The target is Control of competence regulator ComK (YlbF/YmcA-like), from Bacillota, possibly a single domain of it.

Target sequence: MGLFSKKKKEKIDFDAVFKEQYKSINQLMMQANDELDFVIKESLLKVVVEKYDELLMLIDQGAQFDKAHFQSLKESAVHQLESVHQINQDC

Starting binder sequence: GLEEEIRALSKFIMKLMEAASNYPGENREEFEKAYEILKEMKEKVEDEKIRKIISRYEKILRKFLRRS

Predicted complex (target, then binder):
């Protein structure tokens, strides 16, 4: 009874990582929606889009979520980013 | 309060700009209405940071109204 071997081999729980990432995305979207400064809003939305790309990669890696659904959510965020970007270019 | 009203107007301006991108020339009356509301709000707001944001919103709407 002298086993002091510590095994740190943990399988990545991609579903848990996905859920935390999606929570982070939703928090950033709430911030962006409330942001009055369109320049700051654009920066927040850029981060949101980047995080959606990471979220979709988690599905590719094994998270058991509907990729088409989350791709559609990403595209909605991209649309918002494009709109704010255009506003900021015209001003 | 007044801050919530400004946030609602910010969201409304975003929607108008998105609609104008998809359907150019539509919603001119809504743009004019938003512009008049912003002018009224600017008279009530004392916070300089908020006044600068309102002025940027006015500039956005003026530029669009000249195009339309």
């Amino acid at each position: 009874m002298g086993l002091f071997s510590k095994k740190k081999k943990e399988k990545i729980d991609f579903d848990a990582v996905f859920k935390e990432q999606y929570k982070s995305i939703n928090q950033l979207m709430m911030q962006a929606n409330d942001e009055l400064d369109f320049v700051i809003k654009e920066s927040l939305l850029k981060v949101v889009v980047e995080k959606y790309d990471e979220l979709l990669m988690l599905i590719d890696q094994g998270a058991q979520f509907d990729k088409a659904h989350f791709q559609s959510l990403k595209e909605s965020a991209v649309h918002q980013l494009e709109s704010v970007h255009q506003i900021n270019q015209d001003c | 309060g007044l801050e919530e009203e400004i946030r609602a107007l910010s969201k409304f301006i975003m929607k108008l700009m998105e609609a104008a991108s998809n359907y150019p020339g539509e919603n001119r009356e809504e743009f004019e209405k938003a512009y008049e509301i912003l002018k009224e709000m600017k008279e009530k707001v004392e916070d300089e940071k908020i006044r600068k944001i309102i002025s940027r919103y006015e500039k956005i709407l003026r530029k669009f109204l000249r195009r339309s």

All structures and outcomes here are computed predictions, not experimental measurements.

## Candidate 1: I53E

The template, meaning the best design so far, is initially the starting binder. If it carried I53E, would its binding get stronger?

Prediction: No, it would weaken instead.

The edit replaces a hydrophobic side chain in the binder's helix 3 with an acidic one. Neither version can be placed reliably on the target, so contacts cannot explain the decline. Ile53 stays.

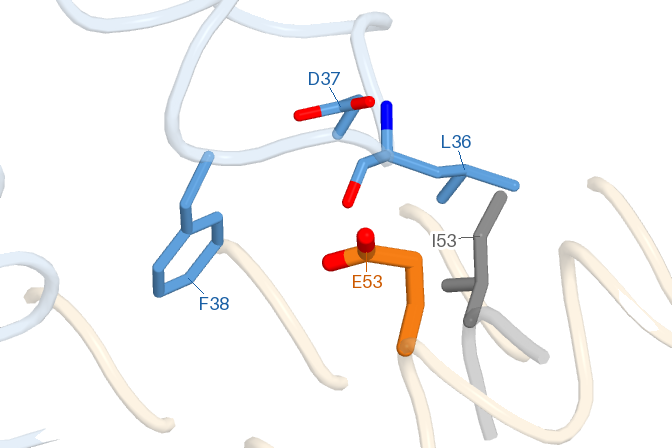
I53E near target Leu36, Asp37 and Phe38, with the old side chain in gray, the new one in orange and target residues in blue. Each close-up shows one of several predicted models, with close polar atoms joined by dashes; the text follows the consensus of the predictions, so the two can differ.

## Candidate 2: R56K

Does R56K leave binding intact?

Prediction: Yes, essentially untouched.

Lys56, in binder helix 3, forms a salt bridge with target Asp37, whereas the template's position is too uncertain to assign contacts to Arg56. Both side chains are positive, which may explain why the exchange matters so little. The template keeps arginine.

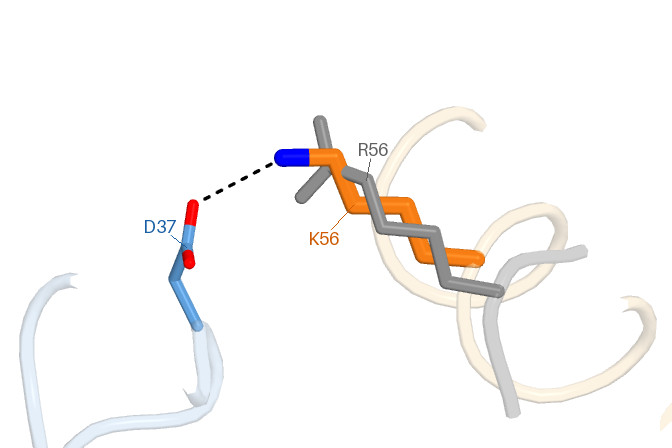
R56K beside target Asp37.

## Candidate 3: I60R

Does I60R leave the binder binding better or worse than the template?

Prediction: Worse.

A long, charged side chain replaces a compact hydrophobic one in binder helix 3. Position 60 may need to be nonpolar, but with no dependable docking before or after, that is only a guess. The edit is dropped.

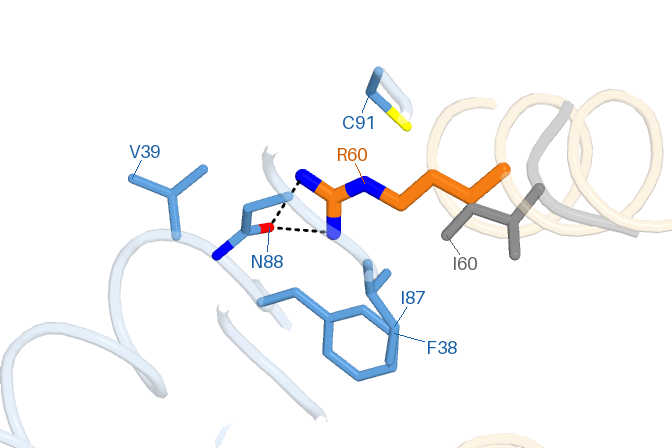
I60R with target Phe38, Val39, Ile87, Asn88 and Cys91.

## Candidate 4: S10Y

Would S10Y strengthen the binder's hold on the target?

Prediction: No, it would weaken it.

A large aromatic ring takes the place of a small serine in binder helix 1. Crowding is possible, although neither design settles into an arrangement clear enough to show it. Ser10 is retained.

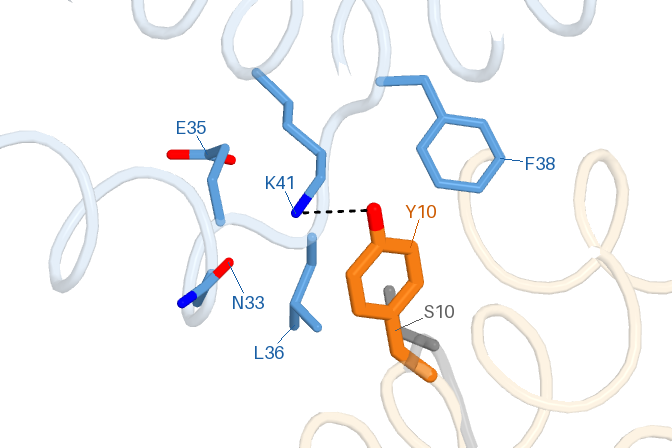
S10Y with target Asn33, Glu35, Leu36, Phe38 and Lys41.

## Candidate 5: M14I

Is binding preserved with M14I?

Prediction: Yes, and it improves greatly.

With Met14 in helix 1, the binder has no well-defined place on the target. With Ile14 it does, and the new side chain nestles against target Phe38, Lys41 and Ile87. Isoleucine is branched and less flexible than methionine, and probably fits better among the two hydrophobic residues and the lysine's hydrocarbon stem. This candidate becomes the template.

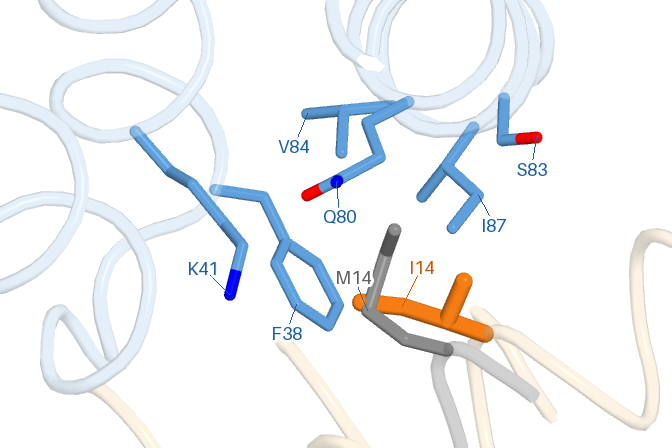
M14I among target Phe38, Lys41, Gln80, Ser83, Val84 and Ile87.

## Candidate 6: I13L, K63R and F64L

Carrying I13L, K63R and F64L together, does the binder hold the target better or worse than the template does?

Prediction: Much worse.

In binder helix 1, Leu13 rests on target Phe38 as Ile13 does. In helix 3, Arg63 preserves lysine's packing and backbone hydrogen bond with target Asp90, and Leu64 only grazes Asp90, like Phe64. Binder Ile14 even gains contact with target Val84, and binder Met17 with target Gln86. These contacts do not explain the loss, and this candidate cannot single out one edit. None is kept.

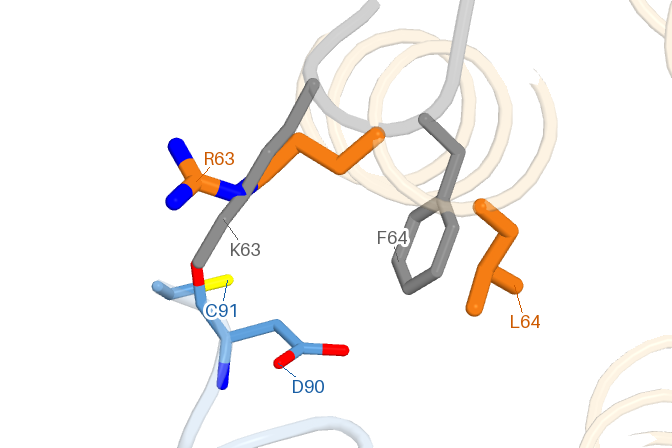
K63R and F64L near target Asp90 and Cys91.

## Candidate 7: I13G

If the binder carried I13G, would it bind more tightly?

Prediction: No, binding would weaken sharply.

Binder Ile13 lies against target Phe38. Glycine removes that side chain, and the complex loses its defined arrangement. The missing hydrophobic contact is a likely cause, and glycine's flexibility may also loosen helix 1. Ile13 stays.

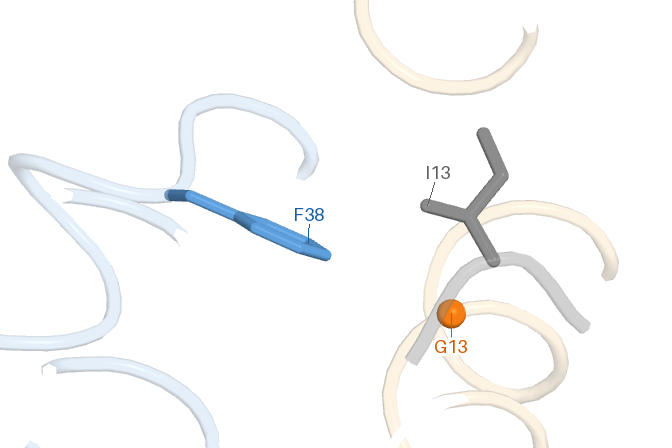
I13G beside target Phe38.

## Candidate 8: R7T, S10R and Y57Q

Does binding survive the combination of R7T, S10R and Y57Q?

Prediction: No, it is severely impaired.

In the template's helix 1, Arg7 leans on target Leu36, while Ser10 brushes target Glu35, Leu36 and Phe38. From helix 3, Tyr57 hydrogen-bonds to the Leu36 backbone and presses against Phe38. After the edits, the binder cannot be positioned reliably. Shortening residue 7, enlarging residue 10 or removing the ring at 57 could each disturb the fit to this target loop and the adjoining helix. All are discarded.

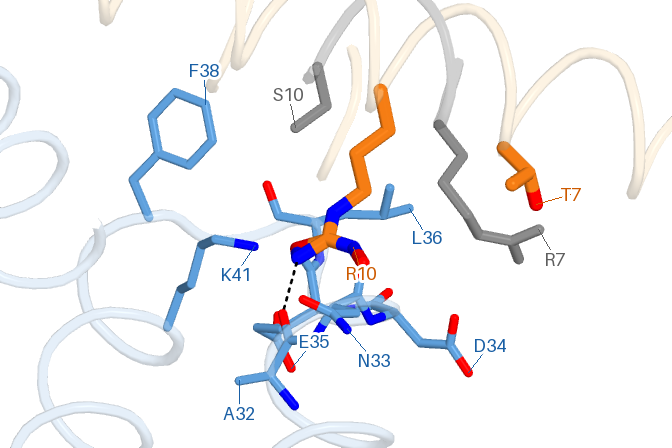
S10R and R7T near target Asp34, Glu35, Leu36, Phe38 and Lys41.

## Candidate 9: E18Q

Is binding better or worse with E18Q than in the template?

Prediction: Much worse.

Glu18, in binder helix 1, touches and hydrogen-bonds to target Ser83, and Gln18 does both too, so the contacts leave the drop unexplained. The negative charge may matter, since a carboxylate generally accepts a stronger hydrogen bond than a neutral amide. Glu18 remains.

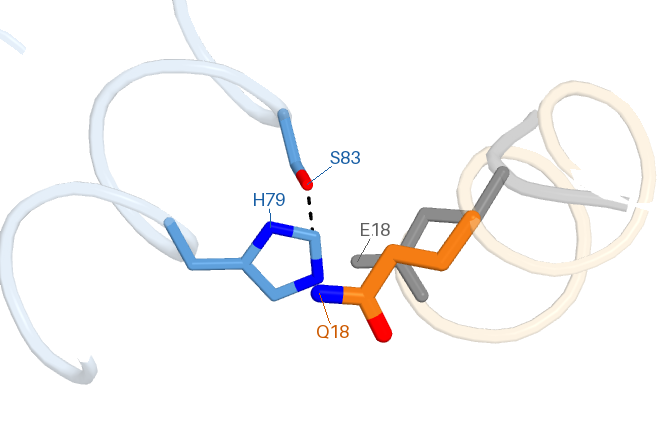
E18Q with target His79 and Ser83.

## Candidate 10: S21R

Would giving the binder S21R make its binding stronger?

Prediction: Yes, it would get stronger.

Ser21, in binder helix 1, makes no lasting contact with the target. Arg21 is long enough to lie against target Gln86, which plausibly extends the interface. The gain comes even though binder Lys63 loses its packing against target Asp90. S21R joins M14I in the template.

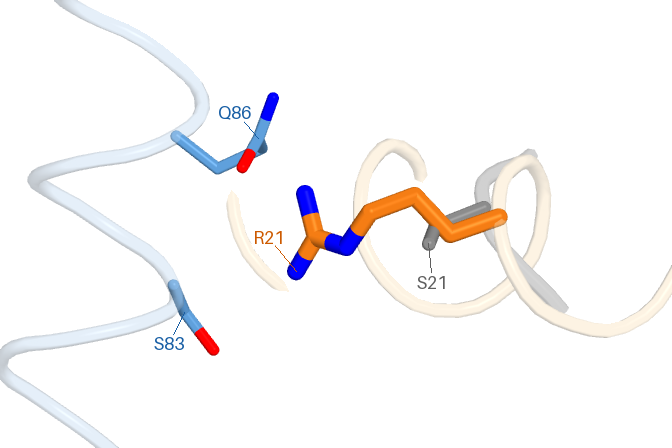
S21R with target Ser83 and Gln86.

## Candidate 11: M17T

Does M17T leave binding intact?

Prediction: Yes, it is about the same.

Met17, in binder helix 1, contacts target Ile87, and the smaller Thr17 does too, perhaps through its methyl group. Elsewhere, binder Lys63 regains packing with target Asp90 while binder Glu18 loses packing with target Ser83, shifts that may offset each other. The template keeps Met17.

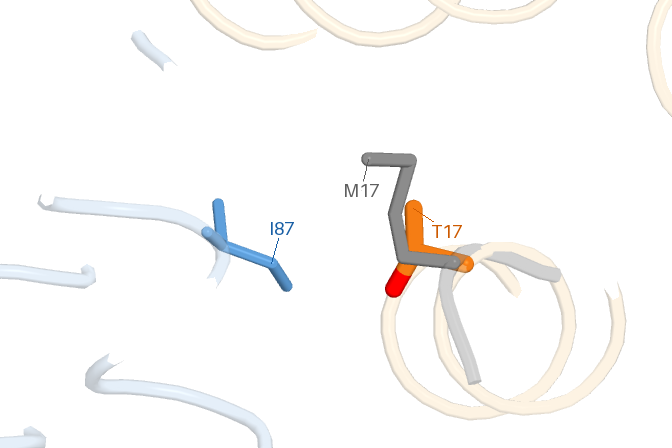
M17T beside target Ile87.

## Candidate 12: R67Q

Does R67Q leave the binder better or worse at binding?

Prediction: Neither; binding looks about equal.

Binder residue 67 sits in a loop at the end of the chain and has no persistent target contact as arginine or glutamine. Its charge therefore seems to contribute little. The edit is not carried forward.

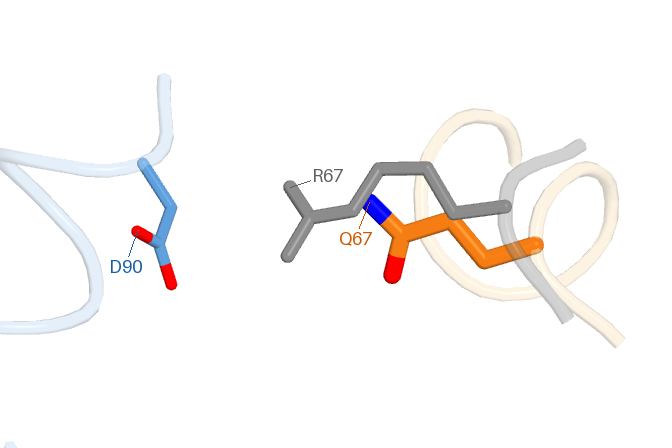
R67Q with target Asp90.

## Candidate 13: S10L

If the binder carried S10L, would binding strengthen?

Prediction: No, it would become far weaker.

Binder Ser10 only skims target Leu36 and Phe38. Leucine might seem a natural partner for them, yet with it the binder has no reliable placement. Tyrosine also fares worse here, as does the combination containing arginine, suggesting that there is room only for a small side chain. Ser10 stays.

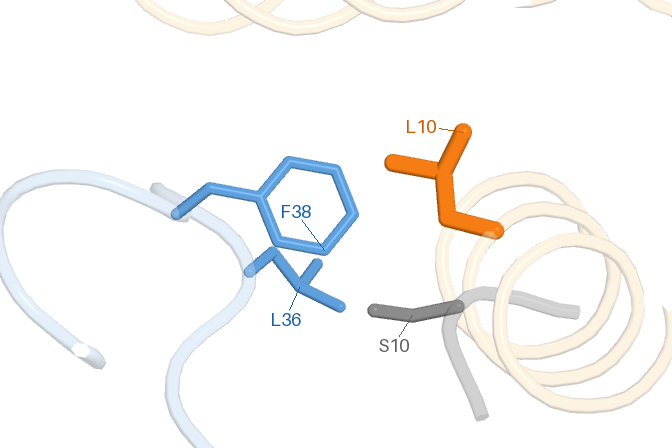
S10L near target Leu36 and Phe38.

## Candidate 14: I13L

Is binding preserved when I13L is the only edit?

Prediction: No, it is badly impaired.

Binder Ile13 contacts target Phe38, but Leu13 here has no consistent partner on the target. The two are equal in size and branch at different carbons, so shape appears to matter as well as hydrophobicity. This edit could also account for the loss in candidate 6, although that had a different template and kept the Phe38 contact. Isoleucine is retained.

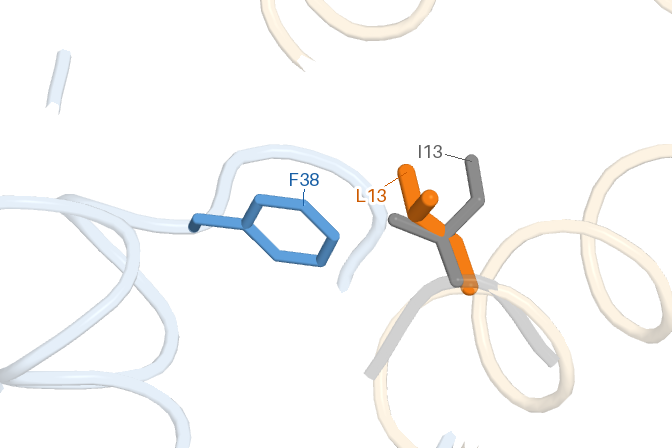
I13L beside target Phe38.

## Candidate 15: I60T

Does I60T leave the binder better or worse at binding than the template?

Prediction: Far worse.

Binder Ile60 reaches from helix 3 to target Phe38, Ile87 and Cys91, a largely nonpolar group. With the smaller, polar threonine, the docking becomes uncertain. Together with the earlier arginine result, this suggests that the site needs a well-fitting hydrophobic side chain. The template keeps Ile60.

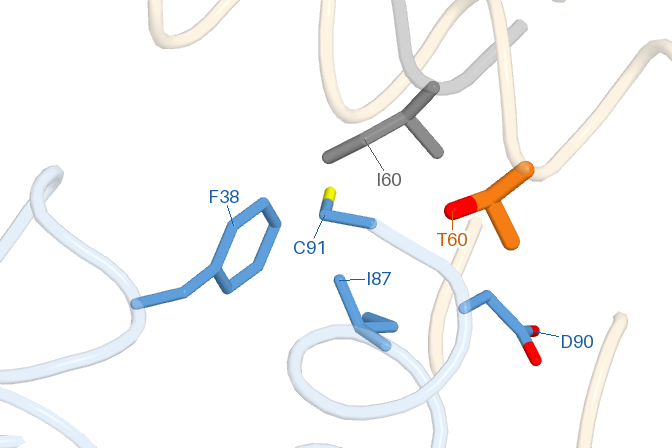
I60T with target Phe38, Ile87, Asp90 and Cys91.

## Candidate 16: I53F

Would the binder hold the target more strongly with I53F?

Prediction: No, much more weakly.

Binder Ile53 sits against target Leu36. Phe53 keeps that contact and also reaches target Asp37, so touching more of the target is no guarantee of improvement. The ring may be too bulky beside this loop. Since glutamate also fares worse, a moderately sized nonpolar residue seems to suit the position. Ile53 stays.

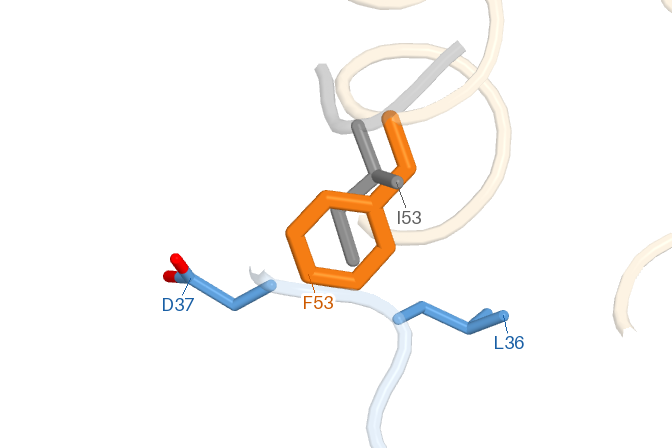
I53F with target Leu36 and Asp37.

## Candidate 17: R21H

Does R21H leave binding intact?

Prediction: No, it impairs binding.

Binder His21 still meets target Gln86, as Arg21 does, so no lost partner explains the result. Histidine, like the original serine, is shorter than arginine and mostly uncharged, which points to reach or positive charge as the useful feature. Arg21 is kept.

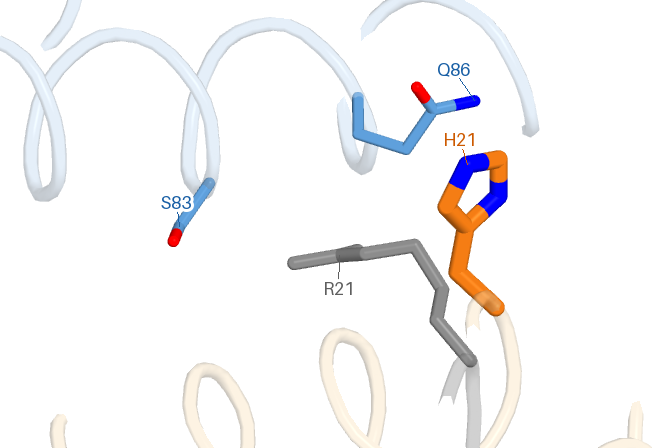
R21H with target Ser83 and Gln86.

## Candidate 18: R7K, N22K and F64Y

With R7K, N22K and F64Y together, is binding better or worse than in the template?

Prediction: Better.

In binder helix 1, Lys7 preserves arginine's packing and salt bridge with target Asp34 but gives up contact with target Leu36. Residue 22 in that helix and residue 64 in helix 3 have no stable target contacts before or after. The contacts do not explain the gain, and no edit can be credited separately. All three enter the template.

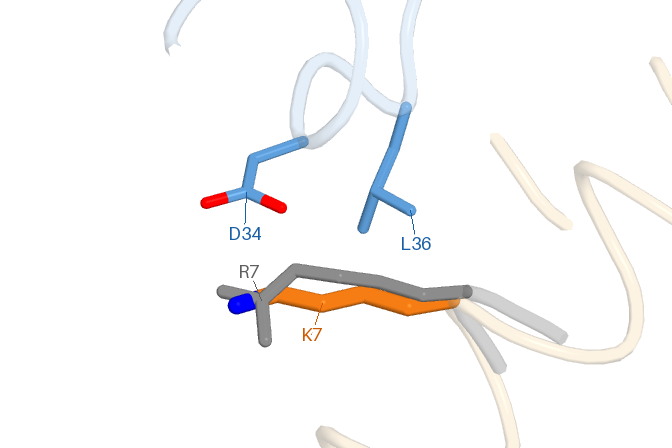
R7K with target Asp34 and Leu36.

## Candidate 19: K59R

If the binder carried K59R, would its binding get stronger?

Prediction: No, binding would stay about the same.

Neither lysine nor arginine at position 59, in binder helix 3, engages the target consistently, and the charge is unchanged. Binder Arg56 gains a hydrogen bond to target Asn88, with no evident benefit. The edit is left out.

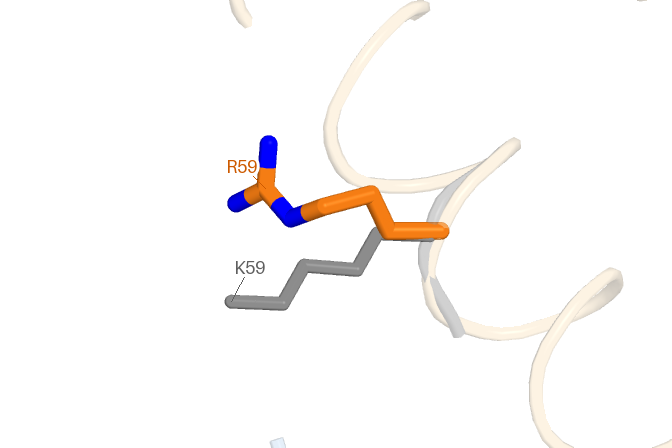
K59R, with no target residue close enough to be drawn.

## What the predictions favor

The best design overall is candidate 18, which carries R7K, M14I, S21R, N22K and F64Y. It has a confidently modelled interface and is predicted to bind far better than the starting binder.

Final binder sequence: GLEEEIKALSKFIIKLMEAARKYPGENREEFEKAYEILKEMKEKVEDEKIRKIISRYEKILRKYLRRS

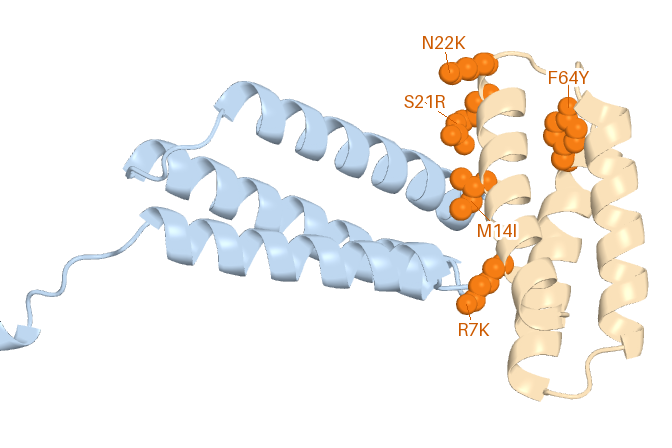
The whole final complex, with the target in pale blue, the binder in pale orange and the side chains that differ from the start as orange spheres.

The predictions favor a closely fitted hydrophobic center around target Phe38 and Ile87, supplied by binder helices 1 and 3. Isoleucine is preferred at binder positions 13, 14 and 60, all of which meet Phe38, with the last two also reaching Ile87. Position 17 touches Ile87 as either methionine or threonine. Target Leu36 is covered by binder Ile6 and Ile53, while binder Tyr57 bonds to its backbone and rests on Phe38, though positions 6 and 57 are never tested alone.

Around this center, the models favor glutamate at binder position 18 for target Ser83 and arginine at 21 for target Gln86. Positive side chains meet the target's acidic residues: binder Lys7 pairs with Asp34, Arg56 pairs with Asp37, and Lys63 hydrogen-bonds to the backbone of Asp90. Binder positions 59 and 67 tolerate the edits tried.

The predictions argue against bulk at binder position 10, glycine or leucine at 13, a neutral amide at 18, a short side chain at 21, an acid or aromatic ring at 53, and polar or charged residues at 60. Near Phe38 especially, even a conservative edit can change predicted binding greatly, so side-chain shape deserves as much attention as chemical class.